# Residue replacements in a minibinder against Nocardia thioredoxin

The target is thioredoxin from Nocardia.

Target sequence: MATRALTQQDFRQVVASNHIVLVDFWADWCGWCKRFAPVYDASSVTHPQIVHATVNGETEPALAAMAELTGYPTIMAFREGLPVYKHAGYLTAAQLEDVVQQVQWMDMDEFRRQAAEQLRQQQAAQQQATTPETAAAPAAHRAGLAGGPPQYGWPGLRAR

Starting binder and first reference: SERERLRRMKEILKEFIKLFIFFAERALADAPDLYEDFKAKAEAKKAEIDAAPDSEEAVQELIREVKELGKIIQVLVDVIAELRRKNNQ

This is the structural model for those sequences.
Amino acid sequence: MATRALTQQDFRQVVASNHIVLVDFWADWCGWCKRFAPVYDASSVTHPQIVHATVNGETEPALAAMAELTGYPTIMAFREGLPVYKHAGYLTAAQLEDVVQQVQWMDMDEFRRQAAEQLRQQQAAQQQATTPETAAAPAAHRAGLAGGPPQYGWPGLRAR
Amino acid sequence: SERERLRRMKEILKEFIKLFIFFAERALADAPDLYEDFKAKAEAKKAEIDAAPDSEEAVQELIREVKELGKIIQVLVDVIAELRRKNNQ
């Protein structure tokens, strides 16, 4: 029924204690944010078990930096305390519902397993950095939700 | 004042570190050795921020070091992208 405003002080507690949390990052000057608000509110009525949070991206610099905001509105989803979806821009009701369904059915055991494997691979590569490697480095992988360049996303917000 | 700006930056850096620890705890629930290693490094950096002088040089070095810790977020972004690709394929 109702959306819930978050700040950096209660963000971790809310995402830790709720199975799924959506976050709508907004700004006062953002006309598309105003158009998105009724879509988001309707979703909160349809899915009362899902926290529909809002964050003022202008007053929450740590959360905005974590989200690497490239525009408003930006919608993030958290499942079991982890960021699993990010989209910069307006979502229609149908599109937002698709997000909810994808987040509800995501395989979190697989996600955790792959995250651990990627970090172990990074550690192994760092230890091998004292030994010459082949020149064939893989191309940079710009995967995921990155709507903007990640090299300047934090700290200190986006580099733009 | 300039000193107040630098202190505010130091507080922001500590908030980033708290978020990084929070995400690492949940992402690495099945790899507690990796989590504890990351947490120890992150907590040490937080203590370093508290002890650092309020000077431009010290704060710039802290920014660089916190960026290095934050590379764990890039790992999560990469994993999310891969899972979404598989689900949509």

Structures and outcomes alike are computed rather than measured, with each effect drawn from a comparison of predicted interfaces.

## Q74S

Binder Q74, in helix 3, has no stable target contact. With Q74S, predicted binding stays about the same, and the reference stands. S74 only grazes target Y152 in a shifted pose, suggesting that neither side chain contributes much.

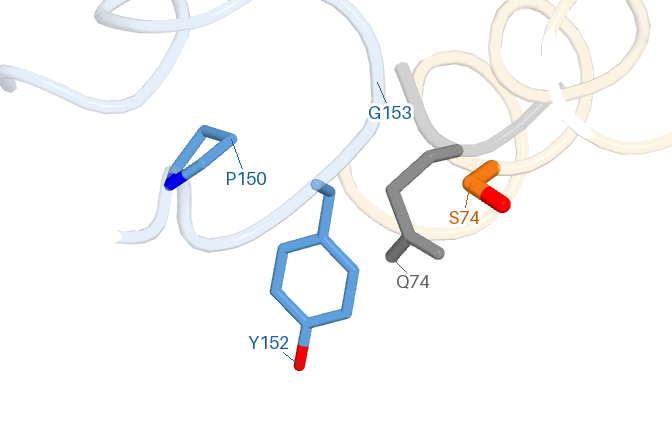
Q74S near target P150, Y152 and G153, with the old side chain gray, the new one orange and target residues blue. These views use one predicted model apiece and draw its polar contacts as dashes; the text goes by what most predictions agree on, which may be fewer bonds.

## A29K/I63N

Binder A29, in a loop, brushes target R112, while I63 in helix 3 has no lasting partner. The pair greatly helps predicted binding and becomes the reference. K29 lies against target R112 despite their like charges, and N63 grazes target P150. The pose shifts, bringing binder I73 and V77 onto target W154. This added packing may explain the gain, but neither replacement can be credited alone.

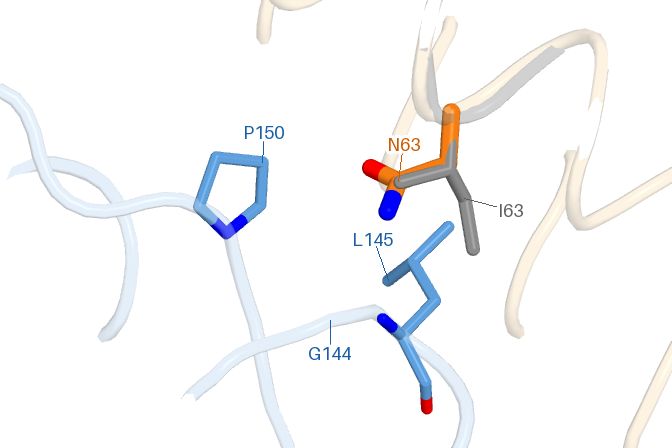
I63N near target G144, L145 and P150, with the old binder superimposed on the new pose.

## K45L

Binder K45, in helix 2, does not consistently reach the target. The K45L variant is predicted to bind worse and is dropped. L45 finds no partner either, yet the pose moves and binder I73 and V77 leave target W154. Direct contacts do not explain this.

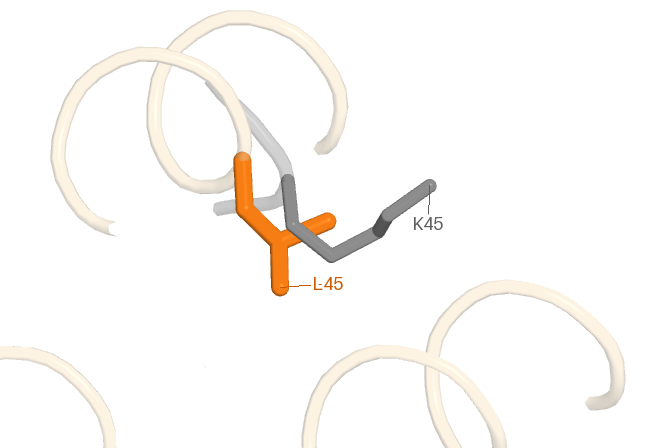
K45L, with no target residue close enough to draw.

## N63V

Binder N63 lightly touches target P150. With N63V, predicted binding deteriorates, so asparagine stays. V63 skims target W154 and L157 in an altered pose, while binder I72 loses target L119 and binder I73 loses target W154. Asparagine may favor a better placement of helix 3 than a branched, nonpolar residue does.

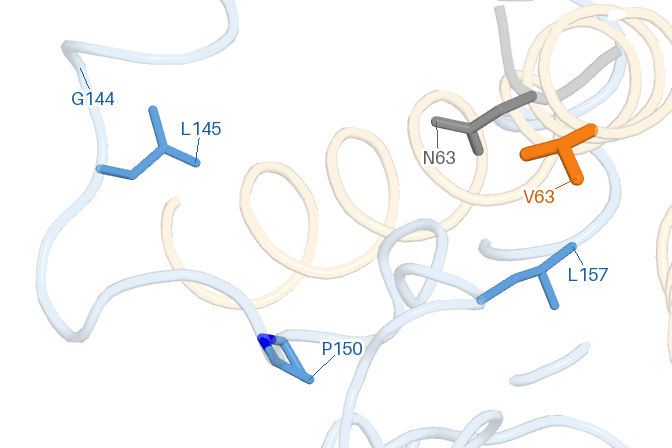
N63V near target G144, L145, P150 and L157.

## R84M

Binder R84, late in helix 3, rests on target Y85. R84M is predicted to be binding-neutral and is not retained. M84 meets target Q102 instead as the pose shifts, which suggests that the positive charge is dispensable.

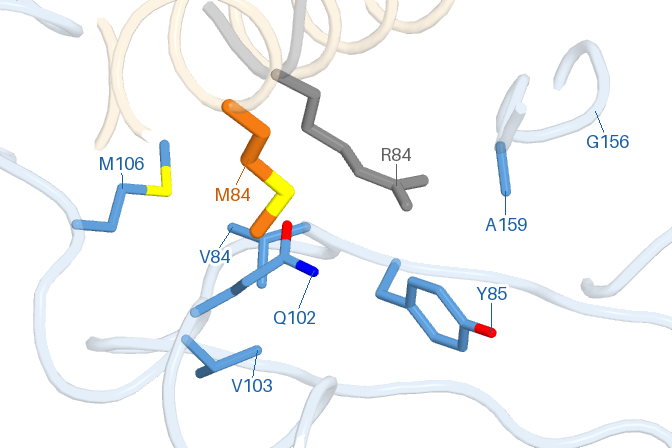
R84M near target V84, Y85, Q102, V103, M106, G156 and A159.

## R26L

Binder R26, in helix 1, lies across target G81 and L82, and its backbone hydrogen-bonds to target R112. The R26L variant is expected to bind worse than the reference and is set aside. L26 keeps the packing, but the hydrogen bond disappears, as does a salt bridge from binder E15 to target R12. The long arginine side chain may help seat helix 1.

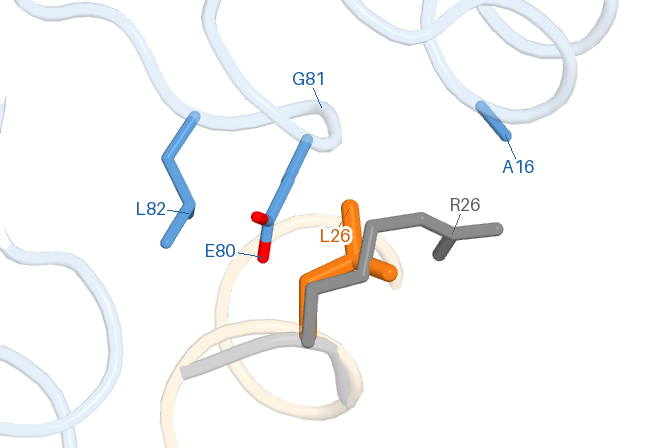
R26L near target A16, E80, G81 and L82.

## L28F

Binder L28, in helix 1, contacts A116 and L119 on a target helix. With L28F, modelled binding improves, making this the reference. F28 also covers target A115, while binder L34 gains target L119 and binder V75 gains target A115 and Q118. The small alanines probably leave room for a broad ring to bury more nonpolar surface.

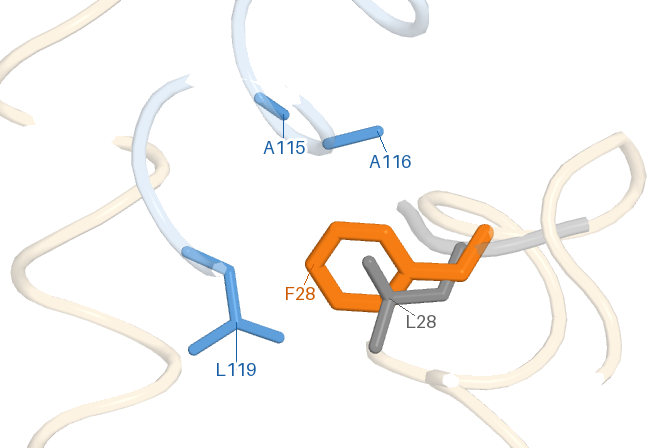
L28F near target A115, A116 and L119.

## R84D

In this reference, binder R84 contacts target Y85 and hydrogen-bonds to the backbone of target V84. R84D makes little difference to predicted binding and is not adopted. D84 forms a salt bridge with target R160, which may offset the lost contacts.

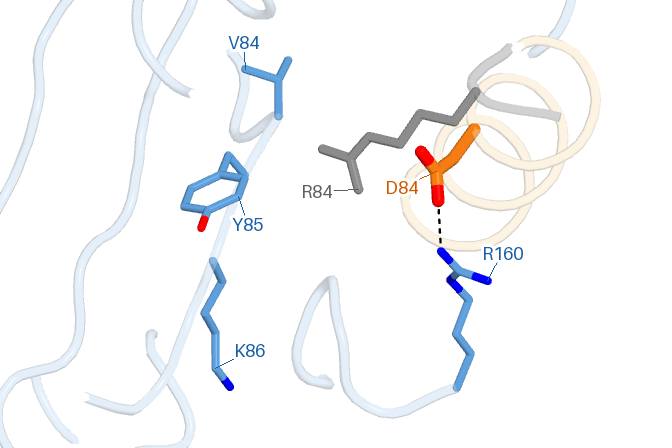
R84D near target V84, Y85, K86 and R160.

## R26N

Binder R26 still covers target G81 and L82, with its backbone bonded to target R112. The R26N variant is computed to bind far worse, and arginine stays. N26 keeps the hydrogen bond but loses target G81. The pose shifts, separating binder L19 and F22 from target F11 and V15, respectively. The backbone bond thus appears insufficient, and arginine's reach or charge, which leucine also lacks, probably matters.

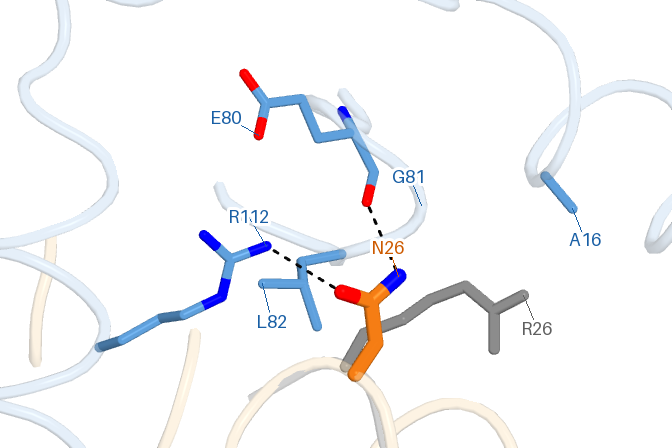
R26N near target A16, E80, G81, L82 and R112.

## L19I

Binder L19, in helix 1, sits against target F11, R12 and M66. With L19I, predicted binding is essentially unchanged, and leucine is kept. I19 retains only target M66, but binder F23 gains target G81 and L82, possibly in compensation.

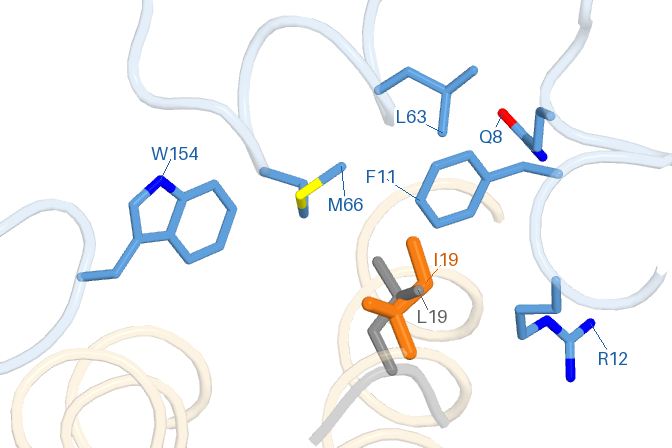
L19I near target Q8, F11, R12, L63, M66 and W154.

## V59W/N63M/V79E

In binder helix 3, V59 has no stable partner, N63 contacts target Y152, and V79 nestles among target F111, Q114, A115 and Q118. The combination severely hinders predicted binding and is discarded. In a shifted pose, W59 and M63 hold no target contact, and E79 keeps only target Q118. A charge on a partly nonpolar patch is a plausible cost, although the replacements are not separated.

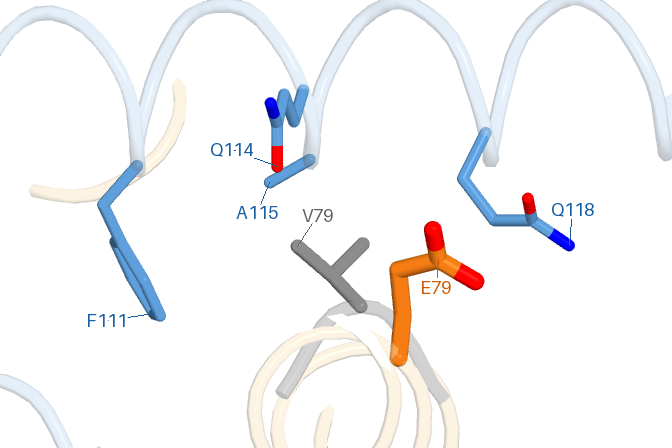
V79E near target F111, Q114, A115 and Q118.

## I73A

Binder I73, in helix 3, leans on target W154. The I73A variant is predicted to bind far worse, so the reference holds. A73 only skims target W154 and L157, and binder F22 loses target R12 and V15. Isoleucine's nonpolar bulk seems to support packing beyond its own helix.

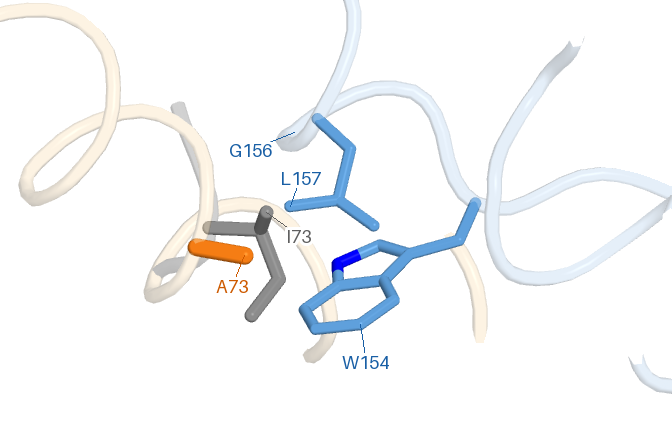
I73A near target W154, G156 and L157.

## L13D/K71A/L76A

Binder L13 in helix 1 and K71 in helix 3 lack stable partners, while L76 in helix 3 contacts target F111. With these replacements, modelled binding deteriorates, and none is kept. D13 hydrogen-bonds to target Y152, A71 remains unengaged, and A76 still reaches target F111. Binder D78 loses a hydrogen bond to target Q118. Reduced bulk at position 76 may contribute, but its effect is not isolated.

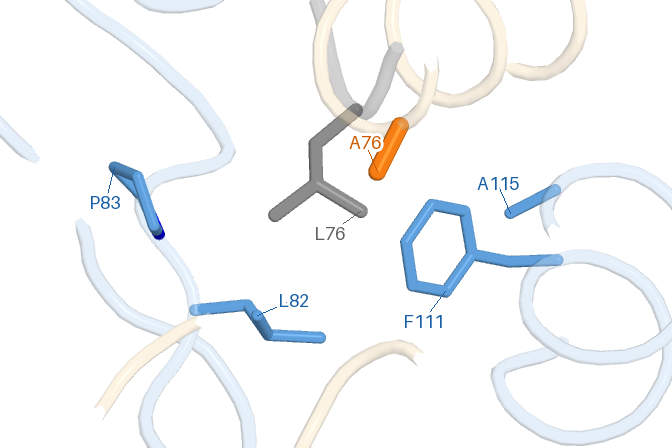
L76A near target L82, P83, F111 and A115.

## E56Q

Binder E56, in helix 3, makes no persistent target contact. E56Q is neutral for predicted binding and is not carried forward. Q56 is likewise unengaged, so the charge here probably matters little.

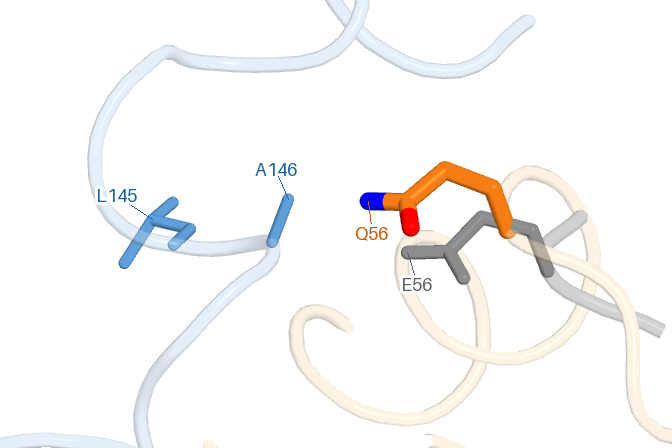
E56Q near target L145 and A146.

## L19F/R26L/F28W

In binder helix 1, L19 contacts target F11, R12 and M66; R26 contacts target G81, L82 and R112; and F28 covers target A115, A116 and L119. This variant is expected to bind far worse than the reference and is dropped. Those contacts all persist, while F19 adds target L63 and W28 hydrogen-bonds to the backbone of target A115. The contacts therefore do not explain the decline. R26L is unfavorable alone and may contribute, and the larger rings may fit poorly.

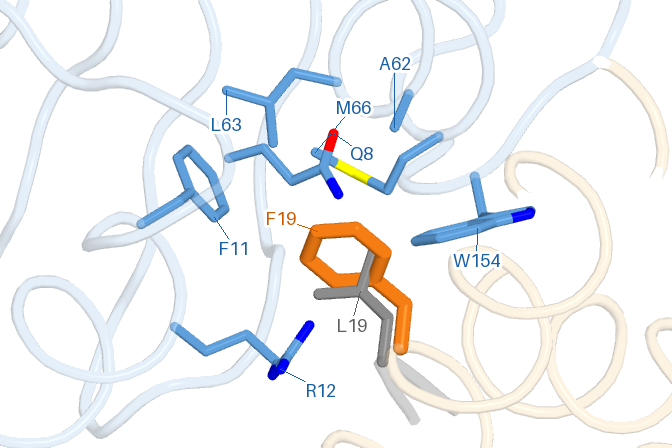
L19F near target Q8, F11, R12, A62, L63, M66 and W154.

## I80F

Binder I80, in helix 3, touches target V84, M106 and F111. With I80F, predicted binding improves, and the variant becomes the reference. F80 keeps these partners and adds target Q102 and V103, suggesting that the ring better fills a largely nonpolar hollow. The pose also shifts, placing binder I73 on target M66 and P83, and binder K67 on target E68.

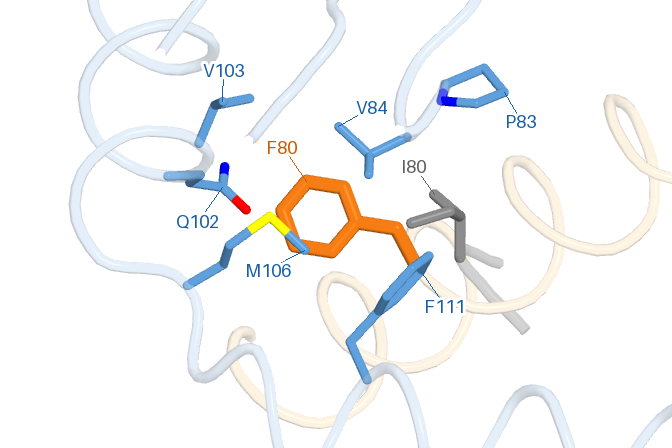
I80F near target P83, V84, Q102, V103, M106 and F111.

## F16A/K18N/V66M

In binder helix 1, F16 contacts target Q8, A62 and M66, and K18 brushes target R12; binder V66 in helix 3 has no stable partner. The combination helps predicted binding and is retained. The new residues make only light contacts: binder A16 with target A62, A65 and M66, binder N18 with target R12, and binder M66 with target A65.

As the pose shifts, binder I12, F22 and F23 gain target P61, V15 and M66, respectively. Removing a bulky ring and a positive charge near target R12 may let helix 1 settle better, but the individual contributions are unknown.

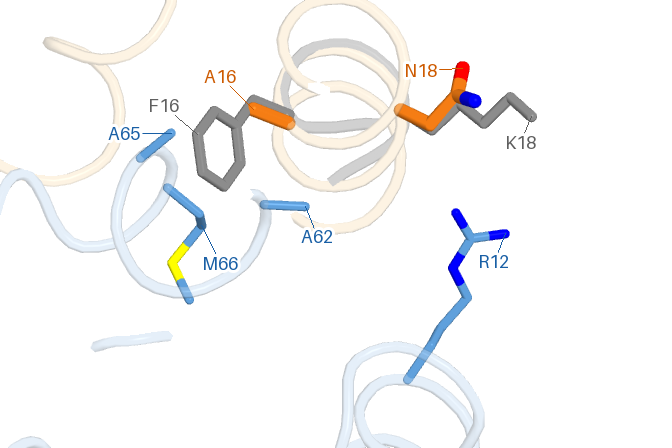
F16A/K18N near target R12, A62, A65 and M66, with the old binder superimposed on the new pose.

## A29K/I63N/L28F/I80F/F16A/K18N/V66M

The best design overall carries these replacements. It is predicted to bind far better than the start, with a confidently modelled interface.

Final sequence: SERERLRRMKEILKEAINLFIFFAERAFKDAPDLYEDFKAKAEAKKAEIDAAPDSEEAVQELNREMKELGKIIQVLVDVFAELRRKNNQ

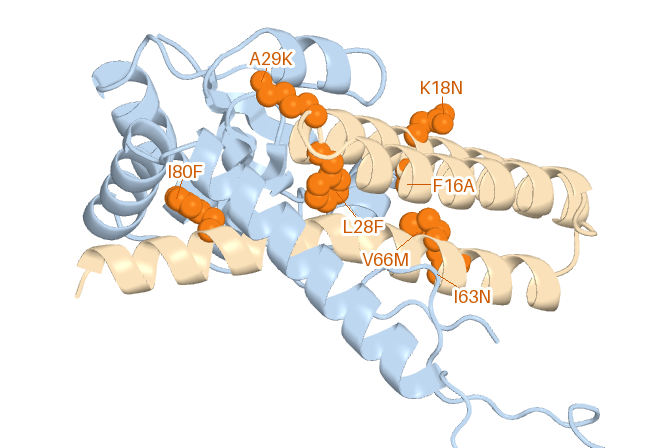
The final complex, with the target pale blue, the binder pale orange and side chains that differ from the start as orange spheres.

The predictions favor a mainly nonpolar face on binder helices 1 and 3. Binder L19, F22 and F23 cover the target surface around F11, V15, M66 and P83. Phenylalanine is preferred at binder position 28, over target A115, A116 and L119, and at position 80, among target V84, V103, M106 and F111. Aliphatic side chains supply further packing, with binder I73 on target M66 and P83, and binder L76, V79 and L83 around target F111.

Among polar binder residues, the predictions favor arginine at 26 and asparagine at 63, and binder D33 forms a salt bridge with target R120. Binder positions 56, 74 and 84 tolerate the replacements tried, and 19 accepts isoleucine. The predictions argue against shortening binder R26 or I73, and against leucine at 45 or valine at 63. A charge at binder position 79, alanine at 76 and larger rings at 19 and 28 are also suspect, though these appear only in combination with other replacements.